Q: The target is a STAS/SEC14 domain-containing protein from Hyphomicrobiales, and the binder is a nanobody.

Target sequence: MLSYVEHDNAQAVEIHIGGKVSTEEFDRVADKLEAFIARHGQVRVLEQISDFEGMDAAALWHDVKFSLRHLKDFNRIAIVCDPHIRNLWSSFVAPFITCEVEHFEPDQIAEARDWLMWPEGAADV

Starting design: QLQLVESGGGLVQAGGSMRLSCAASRNVPIGWVGWHRQAPGKQRELVAKIDPRGPYYADSVKGRFTISRDNTKNTVYLQMNSLKVEDTAVYYCVVVLPGQYDTYWGQGTQVTVSS

In silico complex, binder last:
Amino acid sequence: MLSYVEHDNAQAVEIHIGGKVSTEEFDRVADKLEAFIARHGQVRVLEQISDFEGMDAAALWHDVKFSLRHLKDFNRIAIVCDPHIRNLWSSFVAPFITCEVEHFEPDQIAEARDWLMWPEGAADV
Amino acid sequence: QLQLVESGGGLVQAGGSMRLSCAASRNVPIGWVGWHRQAPGKQRELVAKIDPRGPYYADSVKGRFTISRDNTKNTVYLQMNSLKVEDTAVYYCVVVLPGQYDTYWGQGTQVTVSS
């Protein structure tokens, strides 16, 4: 199950990933995110991952292709998840990410949002 | 919404000291706080911040500047010692409200360091 929320004024999206993720769900969210990137250029992402039970092989392939197409389109990614999901993310997703990434515990979602919004020097101007 | 009011800027001689203050207009929880500056013809740069891991300073100001906050007054301070001509800039207070996707900037206060 995927949920997707846009914050246009912050150039940020929140994505909640839970349970099993189908190819149809992934592609629907990917299409929305591509449109959002087209509107704003680089975007900030908060990924909240809870009770993750996996994704279809086709969805995984689509995730890899999406990541390769958009290597430079992310400003920062905050990952809010339990530690075992962090290990999965680090093994399977992190190699395709070139932006700054920070991991947070489930009770630190407010800190994750703060981290996403802090202006860091000239690169954030 | 939230307004940030900077004060304490002005003219100071090189080697001198100055303290900047930044007061929030209302009593709300404040997340991350800090100071950026913009010198004439240059891009805005981070000077100092306080986040959950404690204070951070740009290399150009380490050992000379100290950031602090007083939560009872909703005020952030920047103590600037051993000022140099290259510290001349407009200094901006910046605040992130906890969990709100909101970043607030002050209007800026001019700091001019003369030789």

How does the starting design sit on the target?

A: Every structure and outcome here is computed, with no binding measurements behind it. Residues are numbered sequentially along each chain, not by an antibody scheme.

The nanobody covers a target helix, Ala110 to Met117, and the loop after it. Binder Trp32, His36, Lys49, Val94 and Val96 surround that loop's Trp118, while binder His36, Val94, Thr103 and Trp105 meet the neighbouring Pro119. From CDR3, Tyr101 reaches across to target strand residues, including Glu14. Each candidate is compared with the baseline, the best design so far.

Q: Describe how the G31A candidate binds compared with the baseline.

A: It is predicted to bind more weakly. Gly31 in CDR1 has no steady target contact, and the alanine version cannot be placed reliably, so contacts don't explain the loss. The loop may need glycine's flexibility.

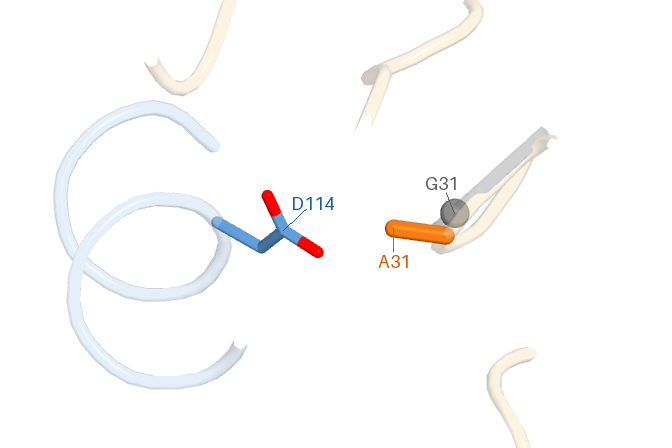
G31A overlaid on the earlier pose near target Asp114, with the old residue gray, the new one orange and the target's residues blue. Dashes in these pictures mark polar contacts in a single prediction; the text follows the consensus of the predictions, so the two can differ.

Q: Will V94I let the binder engage the target more strongly?

A: No, less strongly, by prediction. Val94 in CDR3 rests against target Trp118 and Pro119, and with isoleucine no convincing arrangement emerges. There may be no room for another carbon.

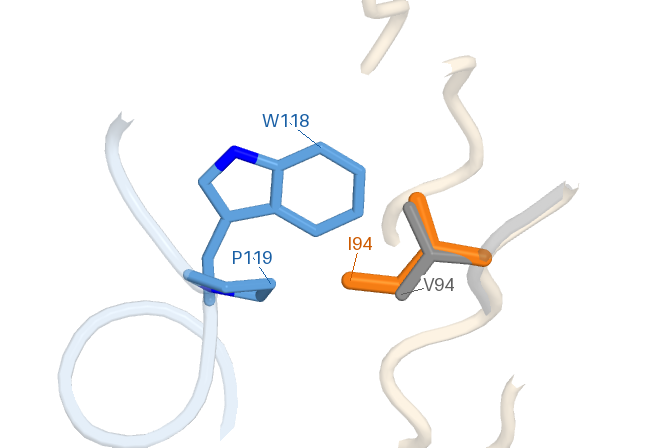
V94I overlaid on the earlier pose, with target Trp118 and Pro119.

Q: Characterise the effect of P52L on binding.

A: Neutral: predicted binding is essentially unaltered. Proline and leucine at this CDR2 position both lie against target Glu111, so the larger hydrophobic side chain finds no new partner.

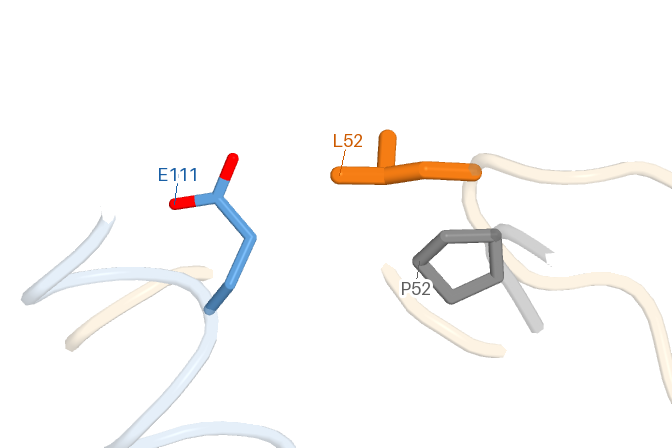
P52L beside target Glu111.

Q: Say whether V96I raises binding.

A: It does in the prediction, and this candidate becomes the baseline. Like valine, isoleucine at this CDR3 position contacts target Asp114, Met117 and Trp118. The partners are unchanged, so better filling of the space between them is only a guess.

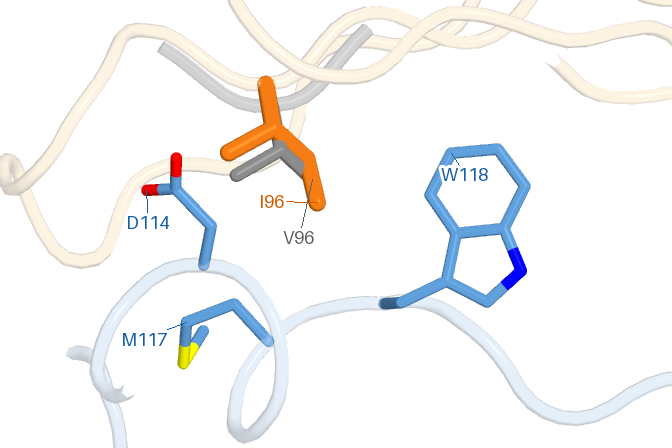
V96I among target Asp114, Met117 and Trp118.

Q: Good or bad for binding: P98Y?

A: Neither, as modelled, so it is not kept. Pro98 in CDR3 only grazes target Asp114. Tyrosine lies against target Ala110 and Glu111 and hydrogen-bonds to the latter, but binder Pro52 loses its own contact with that glutamate, perhaps cancelling the gain.

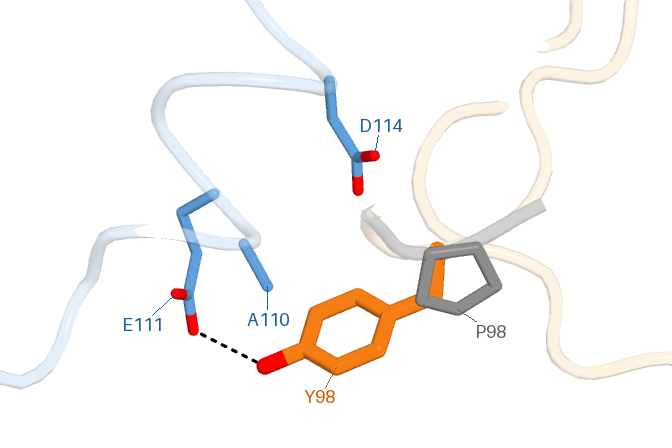
P98Y with target Ala110, Glu111 and Asp114.

Q: Is P98R harmful or helpful to the complex?

A: Helpful, the prediction says, and it joins V96I in the baseline. Arginine trades proline's faint touch on target Asp114 for packing against Ala110, while binder Arg44 and Trp105 pick up target Val125. A positive charge plausibly suits this acidic helix, although no salt bridge appears in this model.

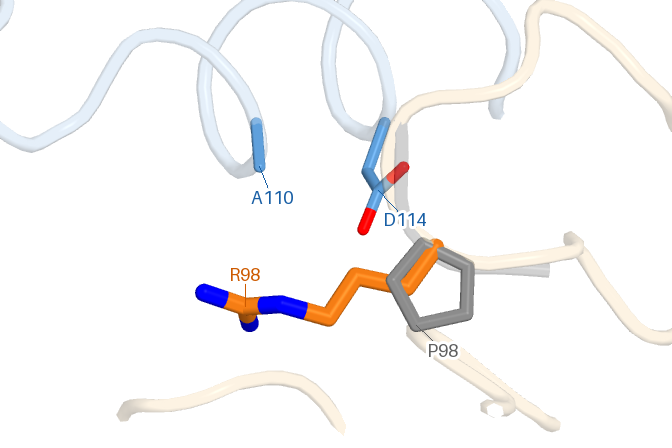
P98R with target Ala110 and Asp114.

Q: How does the G99I candidate bind compared with the baseline?

A: It is expected to bind far more weakly. The backbone of Gly99 in CDR3 hydrogen-bonds to target Asp114, and with isoleucine the binder has no dependable placement. A branched side chain probably obstructs that close approach.

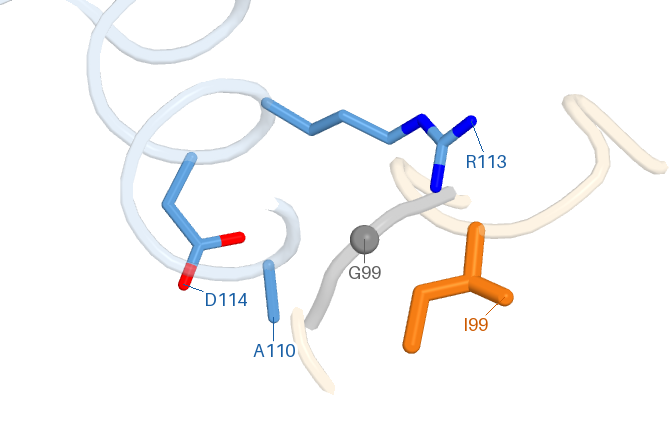
G99I with target Ala110, Arg113 and Asp114.

Q: Will V33I make the binder engage more strongly?

A: No, less strongly, as computed. Either side chain at this CDR1 position only brushes target Trp118, but binder Trp105 loses target Val125. The added bulk may act indirectly, by shifting the nanobody's own packing.

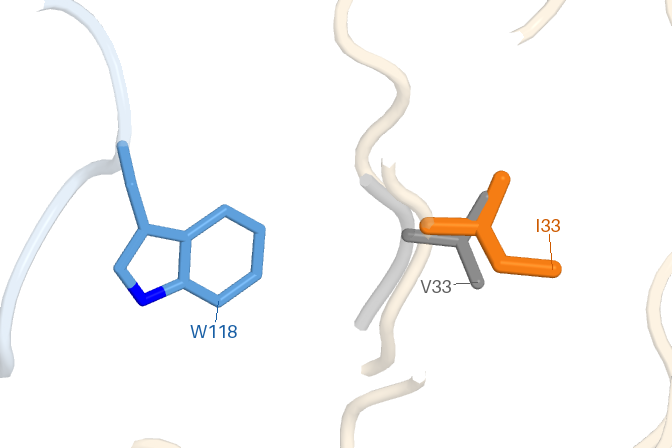
V33I near target Trp118.

Q: What is the effect of P52S on binding?

A: Neutral: modelled binding stays about level, and proline remains. Serine replaces packing against target Glu111 with a hydrogen bond to it. Elsewhere, binder Tyr101 gains target Leu116 while binder Arg98 loses target Ala110, apparently an even trade.

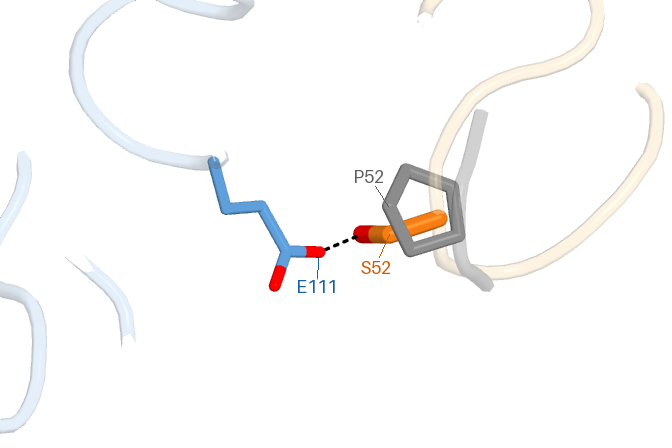
P52S beside target Glu111.

Q: Does W32I raise binding?

A: It does, by prediction, and the swap is carried forward. Trp32 in CDR1 contacts target Asp114, Trp115 and Trp118, and isoleucine keeps Asp114 and Trp118. Binder Arg44 and Trp105 also let go of target Val125, and binder Thr103 loses its hydrogen bond to target Met117. These losses don't explain an improvement; perhaps the smaller side chain sits more comfortably against the helix.

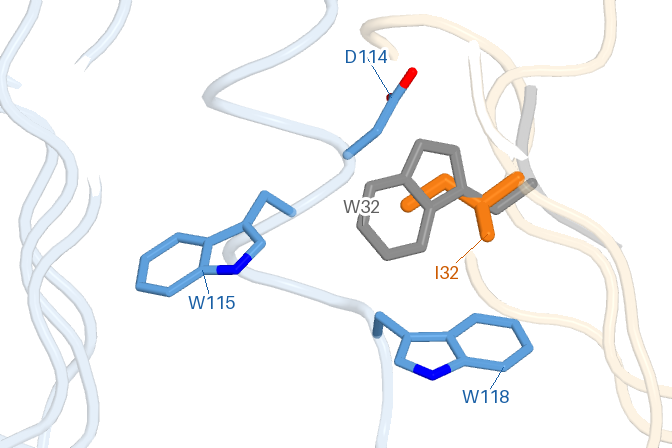
W32I with target Asp114, Trp115 and Trp118.

Q: Good or bad for binding: V94A?

A: Very bad, according to the prediction. The model no longer settles on a trustworthy complex. Alanine lacks the branches that valine sets against target Trp118 and Pro119, which probably leaves a gap at the centre of the interface.

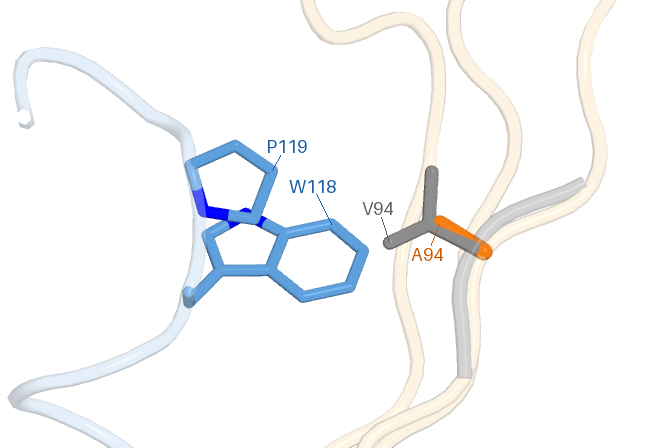
V94A overlaid on the earlier pose, with target Trp118 and Pro119.

Q: Is I96V harmful or helpful to the complex?

A: Helpful, as modelled, so the baseline returns to valine. The position still contacts target Asp114, Met117 and Trp118, while binder Thr103 regains its hydrogen bond to the Met117 backbone and binder Trp105 recovers target Val125. Isoleucine is preferred in the starting design, so the best size here seems to depend on the rest of the binder, which now carries Ile32 and Arg98.

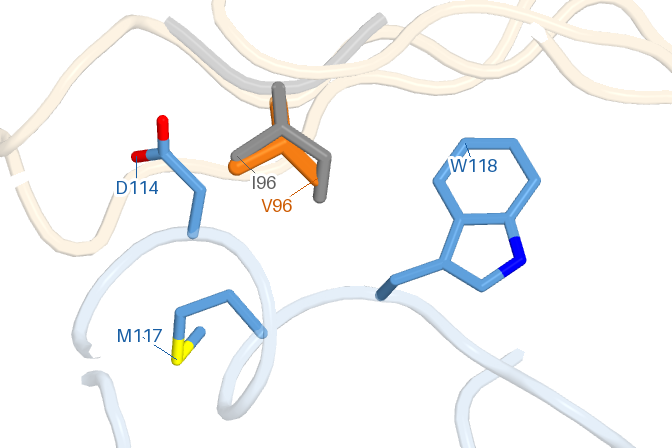
I96V among target Asp114, Met117 and Trp118.

Q: Describe how the R98Y candidate binds compared with the baseline.

A: It is predicted to bind about as well, so arginine stays. In this baseline, Arg98 lies against target Ala110 and forms a salt bridge with Glu111. Tyrosine contacts both and hydrogen-bonds to the glutamate, which may make up for the lost charge pair.

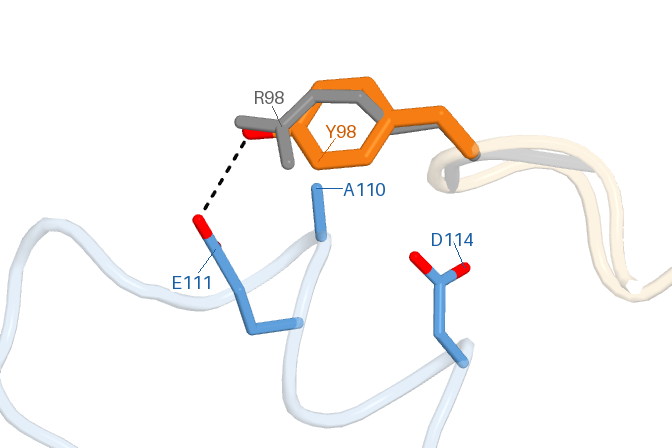
R98Y with target Ala110, Glu111 and Asp114.

Q: Will R53K let the binder engage more strongly?

A: No, about as strongly, in the model. Arg53 in CDR2 forms a salt bridge with Glu102 on a target strand, and lysine, also positive, preserves it. The baseline keeps arginine.

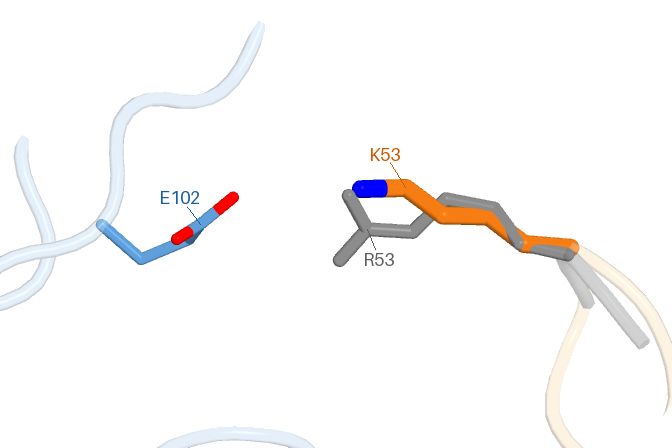
R53K beside target Glu102.

Q: Characterise the effect of G99I on the current baseline.

A: Strongly unfavourable: predicted binding suffers badly again. Glycine's backbone bonds to target Asp114, whereas the isoleucine candidate cannot be positioned with confidence. The changes at binder positions 32 and 96 apparently make no room for it.

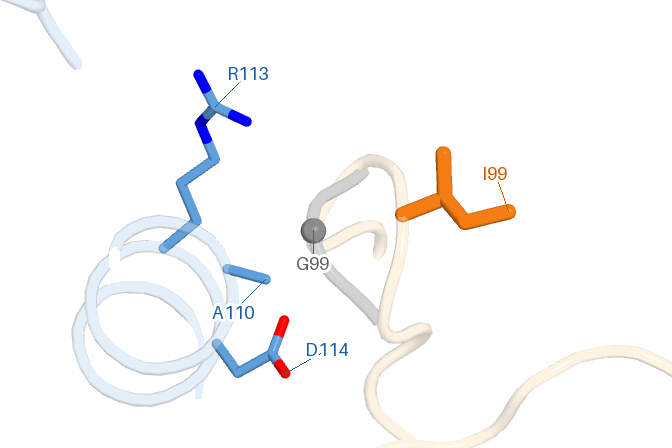
G99I overlaid on the earlier pose, with target Ala110, Arg113 and Asp114.

Q: Say whether V94S raises binding.

A: It doesn't; it lowers predicted binding. Serine keeps valine's contact with target Trp118 but loses Pro119, which binder Thr103 now touches. A small polar group is probably a poor match for those rings. The contacts don't show why it costs less than alanine.

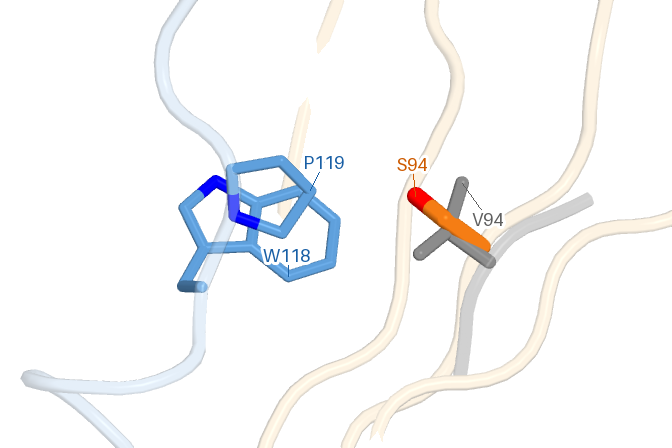
V94S with target Trp118 and Pro119.

Q: Good or bad for binding: I32W?

A: Bad, as computed, so isoleucine stays. Tryptophan keeps target Asp114 and Trp118 and adds Trp115 back, yet the wider contact does not help. Isoleucine is thus preferred with either valine or isoleucine at binder position 96, possibly because tryptophan crowds the site.

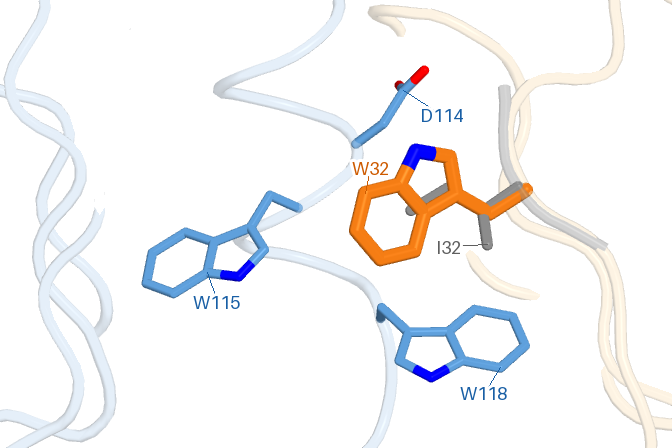
I32W with target Asp114, Trp115 and Trp118.

Q: Is G34E harmful or helpful to the complex?

A: Very harmful, by prediction. Gly34 in CDR1 sits just within reach of target Trp118, and with glutamate no credible bound arrangement is found. The swap likely pushes bulk and an unpaired charge into the space that ring needs.

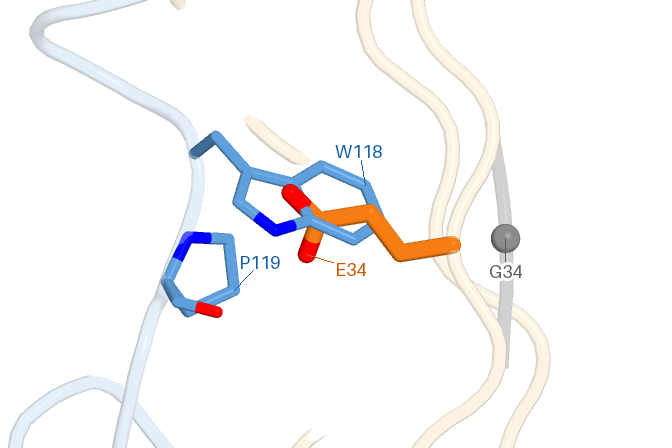
G34E overlaid on the earlier pose, with target Trp118 and Pro119.

Q: Which design comes out best overall?

A: The one carrying W32I and P98R, with position 96 back at valine. It is predicted to bind far better than the start, and its interface is modelled with confidence.

Its sequence: QLQLVESGGGLVQAGGSMRLSCAASRNVPIGIVGWHRQAPGKQRELVAKIDPRGPYYADSVKGRFTISRDNTKNTVYLQMNSLKVEDTAVYYCVVVLRGQYDTYWGQGTQVTVSS

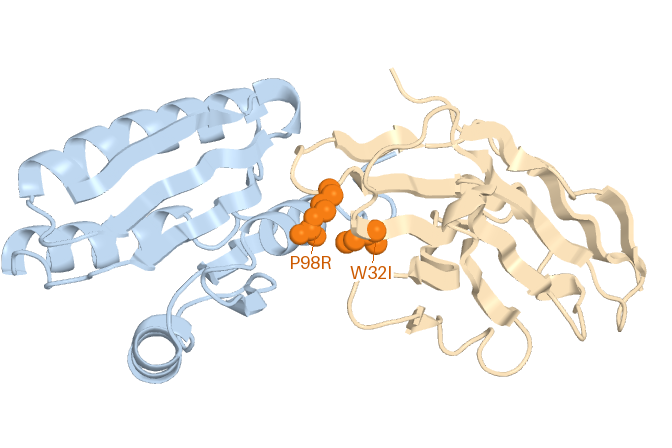
The whole final complex, with the target pale blue, the binder pale orange and the side chains changed by W32I and P98R as orange spheres.

Q: What does this target want from a binder?

A: The predictions favour a snug, mostly hydrophobic cradle for target Trp118 and Pro119. On the binder, that means valine at 94 over isoleucine, alanine or serine, and isoleucine at 32 over tryptophan. With Ile32 and Arg98 present, valine also suits position 96 better than isoleucine.

Around that centre, they favour polar partners for the target's acidic residues. Binder Arg98 pairs with target Glu111, though tyrosine does about as well in the final design, and arginine or lysine at binder position 53 pairs with target Glu102. Binder position 52 tolerates proline, leucine or serine. The model also has binder Lys49 pairing with target Glu120, binder Tyr101 bonding to target Glu14, and binder His36 and Thr103 bonding to the target backbone, but no swap tests these.

The predictions argue against replacing the binder's glycines with the larger residues tried, above all isoleucine at 99 and glutamate at 34, but also alanine at 31, and against enlarging Val33 to isoleucine. Here, fit appears to matter more than touching additional target residues.